The target is a DUF5076 domain-containing protein from Brevundimonas, possibly a single domain of it. Its site combines one face of a helix with a short strand and adjoining loop. The binder is an antibody Fv whose heavy (HC) and light (LC) chains are each numbered sequentially. All structures and outcomes here are a prediction model's reading of the interface, with no laboratory measurement behind them.

Target: MTVESKALPIPPELLESGRTDDVSELIRIWWGGDRPQMILRPVLNDERMVGSVLAEAAWHFSRAYAERRGLNQEEVLDTIRQSWTDAHDRSAGIRAAAAAGDKVEASGETQ

Starting design: VH: QVQLVQSGAEVKKPGASVKVSCETSGYFNEHDLISWVRQAPGHGLEWMGWINPDSGLTNYAQKLQGRVTMTTDTSTSTAYMELRSLRSDDTAVYYCARFDVFRNRHDYWGQGTLVTVSS VL: DIQMTQSPSSVSASVGDRVTITCRASQGISKELAWFQHKPGKAPKLLIYAASTLQSGVPSRFSGSGSGTDFTLTISSLQPEDFATYYCQQSKNLTTTFGQGTRLEIK

In silico complex, binder last:
Amino acid sequence: MTVESKALPIPPELLESGRTDDVSELIRIWWGGDRPQMILRPVLNDERMVGSVLAEAAWHFSRAYAERRGLNQEEVLDTIRQSWTDAHDRSAGIRAAAAAGDKVEASGETQ
Amino acid sequence: QVQLVQSGAEVKKPGASVKVSCETSGYFNEHDLISWVRQAPGHGLEWMGWINPDSGLTNYAQKLQGRVTMTTDTSTSTAYMELRSLRSDDTAVYYCARFDVFRNRHDYWGQGTLVTVSS
Amino acid sequence: DIQMTQSPSSVSASVGDRVTITCRASQGISKELAWFQHKPGKAPKLLIYAASTLQSGVPSRFSGSGSGTDFTLTISSLQPEDFATYYCQQSKNLTTTFGQGTRLEIK
């Protein structure tokens, strides 16, 4: 069994539409080595569109996890949102943490 | 597989410096940090600081500010921690560890390097 | 700096016992708390991160809970390999602090 044989199938709706020449895989995410690894194509028009796609993915995950675990979907989605915010706050804080350790006067700015 | 392999044990005299290496292999991304953590005999774990190998940014524990320098050599995928003006209470096992910023965890650790400071 | 205080400093317990170790942060750290197991001559081993998320490969008898300033690590049924020293660790603001450790010994 190869890793590729574990890939998710193309959504049936795209195959049935007959418009395969205007279909684009936006992101491929795998969980391996206890981490996500991903490749993406930045082909959407702008960052607002990217944000809306990611938000919809979060919604689908929240439904799937709520159904599988017998949980309230809104609470699952809130957990996903909070985890997102916490992770980005950490990432944005790297420069601030380094500046605070080295500088006397110049303030650390938010990212 | 992610691995961190550290240099061998060292014996130093007070006032000297030590430079411990940490060679990394496997997948690292631009957000990953290398932390240095030590444990003196009979004591708990003490964080010394981190370096982002991609950017070169560092953050040192306040107690060690001015005595420690962390660097990387991207051509050899190796991080270094240098501790200067050694004292007997710097005798410890020194660890490097990968810090996964997005999951907020130290998930892979080197095997440790014993540094003994004695007269 | 955020200080982490563990209690108790040591615990004597028997195989099969339920053990609870607590950790208190000097200020709020949300869920930004990890637990480590450390045995002599070995590197520390990550057990729990984000207060309650079990690291891959760690047995399900380990669990974590808490938010804000008060956190717990629970081992539901001790095994012989669980006798070790346990540390909590916070990395809020990317400045890491460990608790002083809790030594878990065989009774």

The helical part of the site runs from target D86 to E105, and the loop and strand contribute D34 to Q37. Each variant is compared with the parent, the best design so far.

Q: HC F102 rests against target S91 and makes a backbone hydrogen bond to R90, while LC L94 contacts target I94 and A97. What do HC F102Y and LC L94E do together?

A: Predicted affinity is about the same, and the parent stays. The pose shifts, leaving the tyrosine against target A87 and the glutamate against I94 alone. The new arrangement may offset the lost contacts.

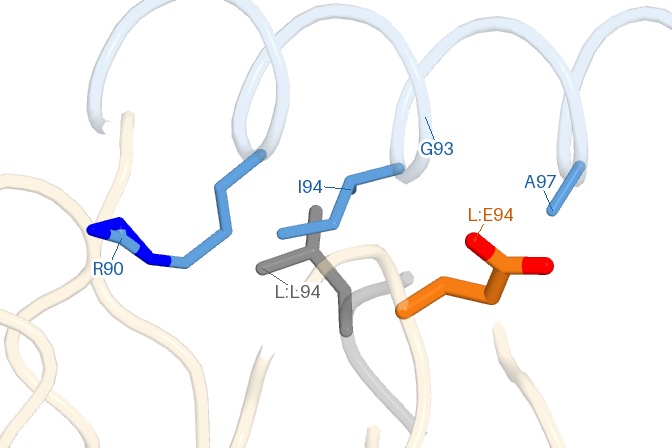
LC L94E near target R90, G93, I94 and A97, with the old side chain gray, the new one orange and target residues blue. Only one of the repeated predictions is pictured each time, with dashes for its possible hydrogen bonds; only those that persist from model to model count as bonds in the text.

Q: LC S56, in CDR-L2, lies against target D34. What happens with the bulkier S56L?

A: The variant is level by the score and is set aside. Leucine reaches target G33 as well as D34, but HC R105 loses its salt bridge to D34, perhaps cancelling any gain.

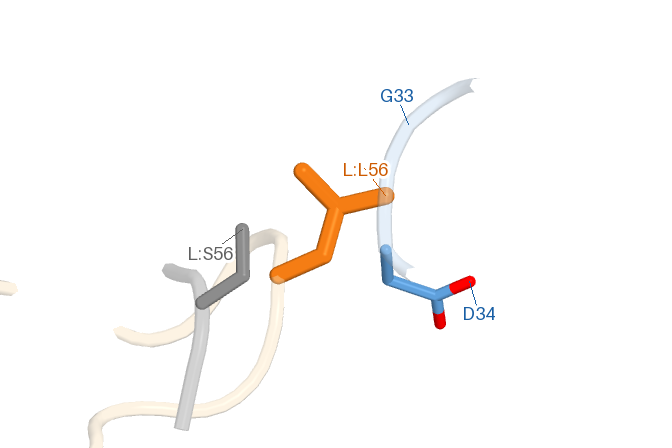
LC S56L with target G33 and D34.

Q: HC V101, in CDR-H3, touches target R90, S91 and I94 and hydrogen-bonds to R90 through the backbone. How does the similarly shaped V101T fare?

A: It is expected to reduce affinity, so valine stays. Threonine keeps the hydrogen bond but packs only against target I94, and HC F102 loses its own bond to R90. A hydroxyl in place of a methyl probably suits this close-fitting spot poorly.

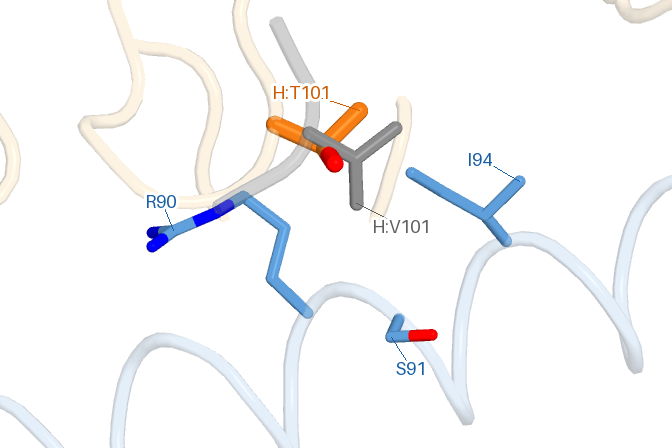
HC V101T with target R90, S91 and I94.

Q: HC L57, in CDR-H2, leans on target R95 and A98. What does a negative charge, L57D, bring?

A: Little change in affinity is expected, and the parent is kept. Aspartate retains target A98 without forming a salt bridge to R95, while HC W50 picks up A97. The position seems tolerant.

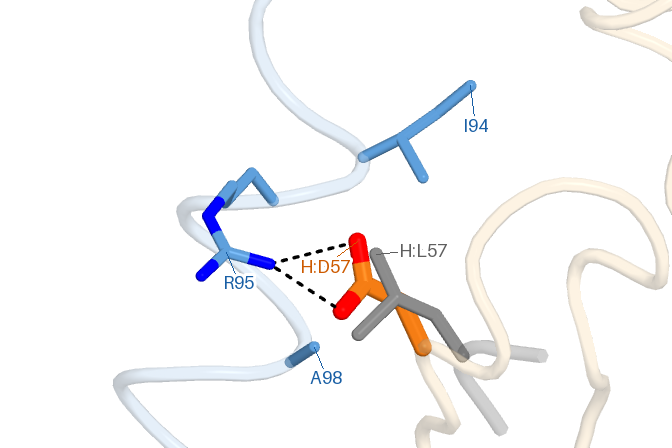
HC L57D with target I94, R95 and A98.

Q: HC R98 sits near the like charge of target R35, and LC S56 contacts D34. What follows from HC R98S with LC S56H?

A: The pair ties with the parent and is dropped. Histidine hydrogen-bonds to the target G33 backbone, and HC D107 gains a salt bridge to R35. The serine only grazes R35, but HC R105 now lies near it, so the repulsion may simply have moved.

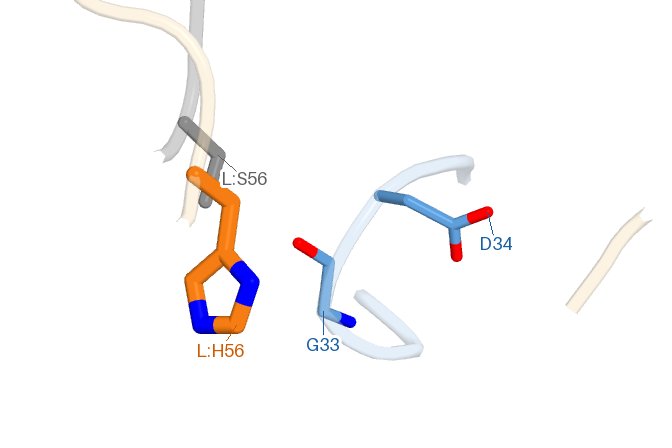
LC S56H with target G33 and D34.

Q: HC R103 is also close to target R35, and it lies against P36. What is the effect of R103S?

A: This variant is inferior by the score, and arginine remains. Serine loses target P36 and merely brushes R90. The long side chain's packing apparently outweighs the cost of its charge.

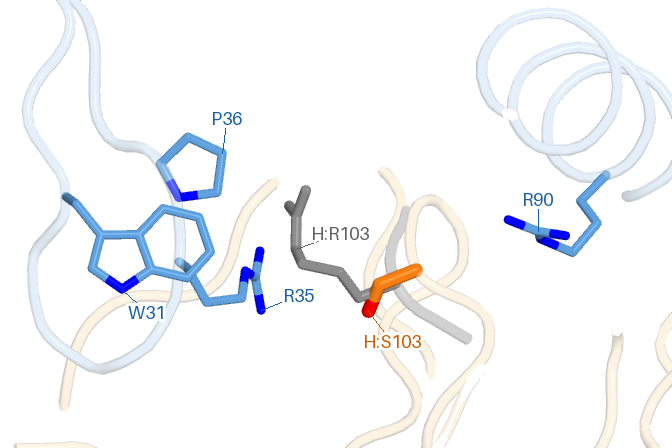
HC R103S with target W31, R35, P36 and R90.

Q: LC N93, in CDR-L3, only skims target A97. What does lengthening it with N93Q do?

A: The substitution is expected to enhance affinity, and the variant becomes the parent. Glutamine makes no lasting target contact. Elsewhere, HC F99 gains contact with target R90 and HC F102 loses its backbone bond there. These contacts do not clearly explain the result.

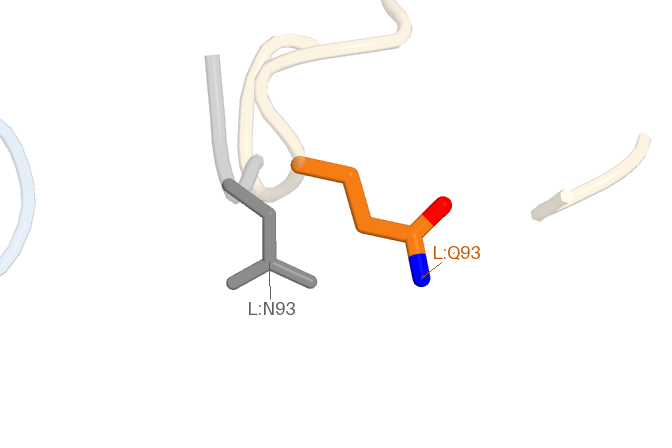
LC N93Q, with no target residue close enough to draw.

Q: HC N104 lies against target R90, and LC L94 against target I94. How do HC N104D and LC L94G perform?

A: The combination is superior by the score, and both substitutions carry forward. Aspartate keeps the packing and adds a salt bridge to target R90. Glycine hardly meets the helix, while HC N59 gains A97 and LC S30 hydrogen-bonds to D86. Charge pairing and a closer fit are both plausible causes, but neither substitution is tested alone.

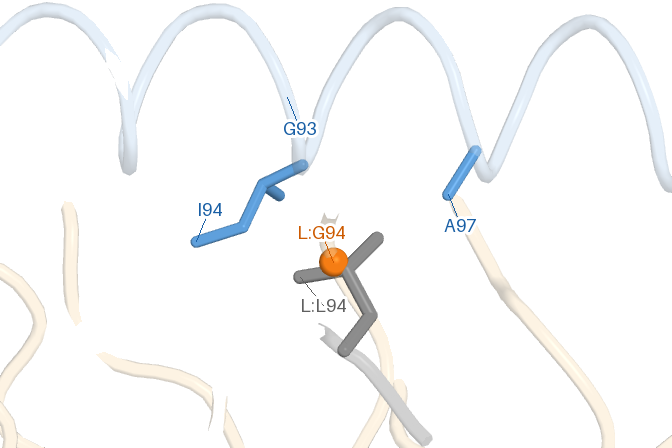
LC L94G with target G93, I94 and A97.

Q: In CDR-H2, HC W50 contacts target I94, whereas HC N52 has no consistent partner. What comes of W50Y with N52L?

A: Together they are expected to enhance affinity, giving a new parent. Tyrosine still touches target I94 and adds a hydrogen bond to its backbone, while leucine settles against I94 and R95. HC F99 also reaches I94, and HC E30 gains a backbone hydrogen bond to R95. Fuller burial of the hydrophobic I94 is a likely reason, though the pair shares the credit.

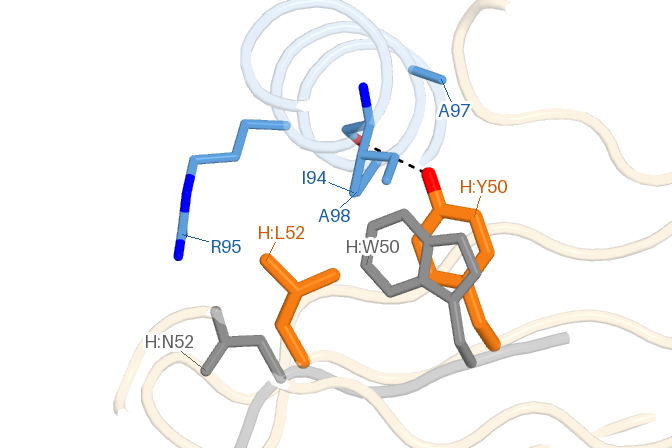
HC W50Y and N52L with target I94, R95, A97 and A98.

Q: HC L52 now covers target I94 and the positively charged R95. What about L52D?

A: Affinity is expected to fall, so leucine is retained. Aspartate holds no steady contact, and the bond from HC E30 to target R95 disappears. This patch seems to favor nonpolar bulk over a short, oppositely charged side chain.

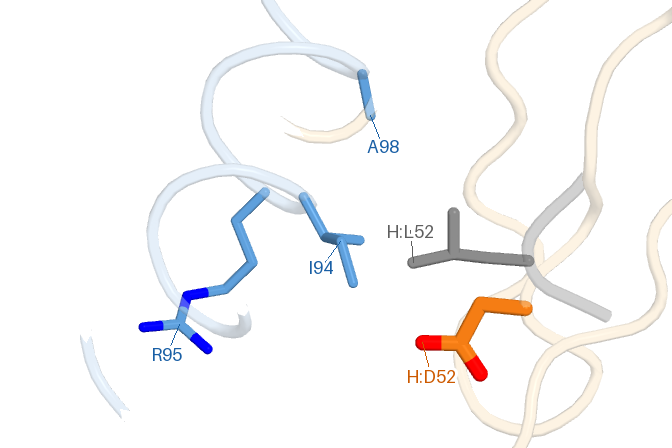
HC L52D with target I94, R95 and A98.

Q: In CDR-H1, HC Y27 rests on target Q37 and HC N29 grazes R35. Where do Y27P and N29E lead?

A: The variant is comparable by the score, and the parent stands. Proline gives up target Q37, and glutamate remains at the fringe of R35. The Q37 contact therefore appears dispensable.

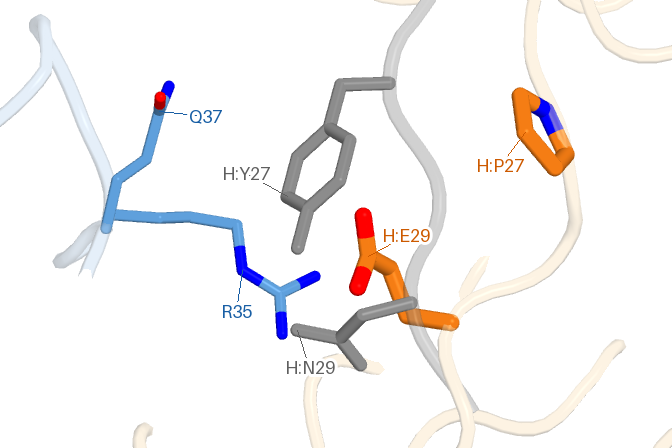
HC Y27P and N29E with target R35 and Q37.

Q: HC L52 contacts target I94 and R95, while LC Q93 skims G93. What if HC L52N and LC Q93N restore both starting residues?

A: The result is inferior by the score, and neither reversion is kept. HC N52 has no stable partner, HC F99 leaves target I94, and HC E30 loses its bond to R95. This echoes L52D, although the LC substitution may contribute too.

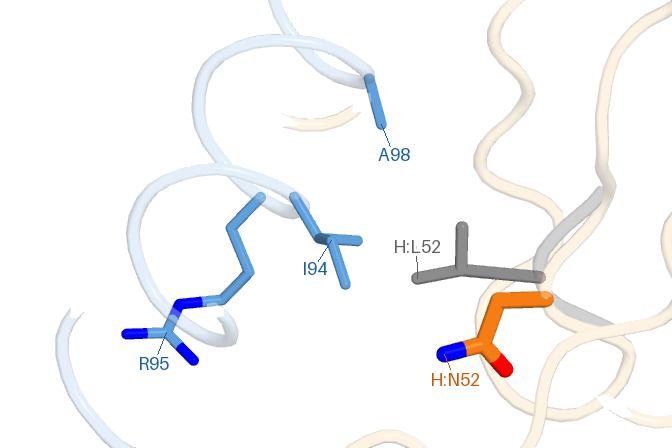
HC L52N with target I94, R95 and A98.

Q: HC N29 lightly touches target R35, as LC S56 does D34. How do two acidic substitutions, HC N29E and LC S56D, compare?

A: Expected affinity is essentially unchanged, as is the parent. Glutamate and HC Y27 now lie against target R35, while aspartate stays peripheral. HC R105 loses its salt bridge to D34, so gains and losses may balance.

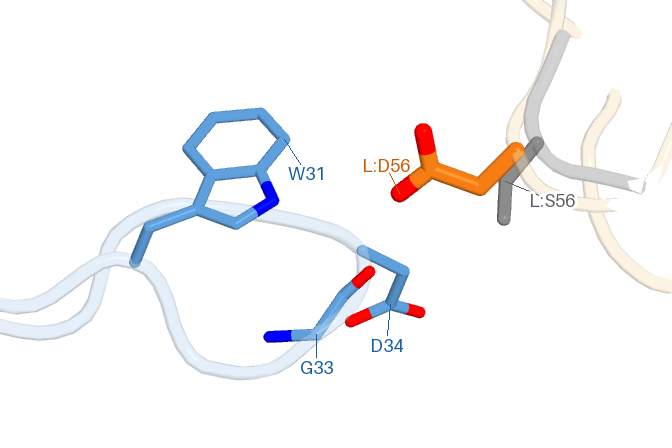
LC S56D with target W31, G33 and D34.

Q: HC T58 brushes target A98 and D102, and HC R98 presses against R35. What do T58V and R98Q change?

A: They are neither superior nor inferior by the score, and are not adopted. Valine stays marginal, and glutamine draws back from target R35. As in the R98S variant, HC R105 ends up near R35, possibly replacing one repulsion with another.

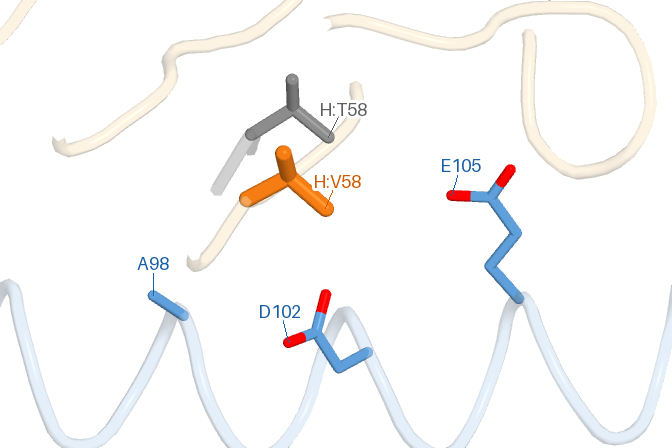
HC T58V with target A98, D102 and E105.

Q: HC R103 contacts target P36, and HC R105 grips D34 through a salt bridge and a hydrogen bond to its backbone. What happens with the hydrophobic pair R103V and R105L?

A: The variant is expected to reduce affinity greatly and is discarded. Both new side chains make only glancing contact, and LC Q55 loses its hydrogen bond to target D34. HC R98 forms a substitute salt bridge, evidently not enough. This charged edge probably needs long, polar side chains, though the share of R105L is unknown.

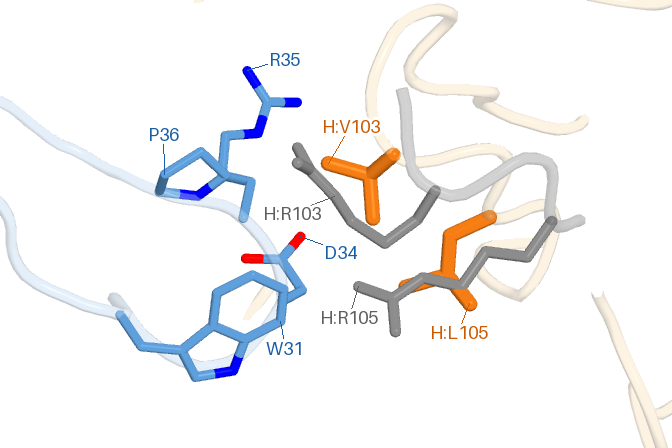
HC R103V and R105L with target W31, D34, R35 and P36.

The best design overall carries HC W50Y, N52L and N104D with LC N93Q and L94G. It is far superior to the start by the score, and its interface is predicted with confidence.

Final design: VH: QVQLVQSGAEVKKPGASVKVSCETSGYFNEHDLISWVRQAPGHGLEWMGYILPDSGLTNYAQKLQGRVTMTTDTSTSTAYMELRSLRSDDTAVYYCARFDVFRDRHDYWGQGTLVTVSS VL: DIQMTQSPSSVSASVGDRVTITCRASQGISKELAWFQHKPGKAPKLLIYAASTLQSGVPSRFSGSGSGTDFTLTISSLQPEDFATYYCQQSKQGTTTFGQGTRLEIK

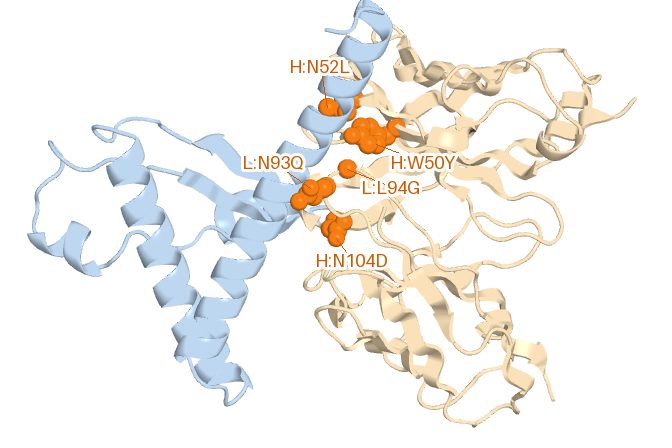
The final complex, with the target pale blue, the binder pale orange and side chains that differ from the start as orange spheres.

The predictions favor a hydrophobic cover over target I94, with leucine at HC 52, valine at HC 101 and the aromatic HC Y50 and F99 alongside. Around it, the best design pairs charges: HC D104 and LC E32 meet target R90, HC D32 and D100 meet R35, and HC R105 meets D34, while the long HC R103 reaches P36. It also has glutamine at LC 93, favored for unclear reasons, and glycine at LC 94.

The predictions argue against short polar residues at HC 52, a hydroxyl at HC 101, shortening HC R103, or making both HC R103 and R105 hydrophobic. The substitutions tried at HC 27, 29, 57, 58 and 98 and at LC 56, mostly in pairs, make little difference to expected affinity.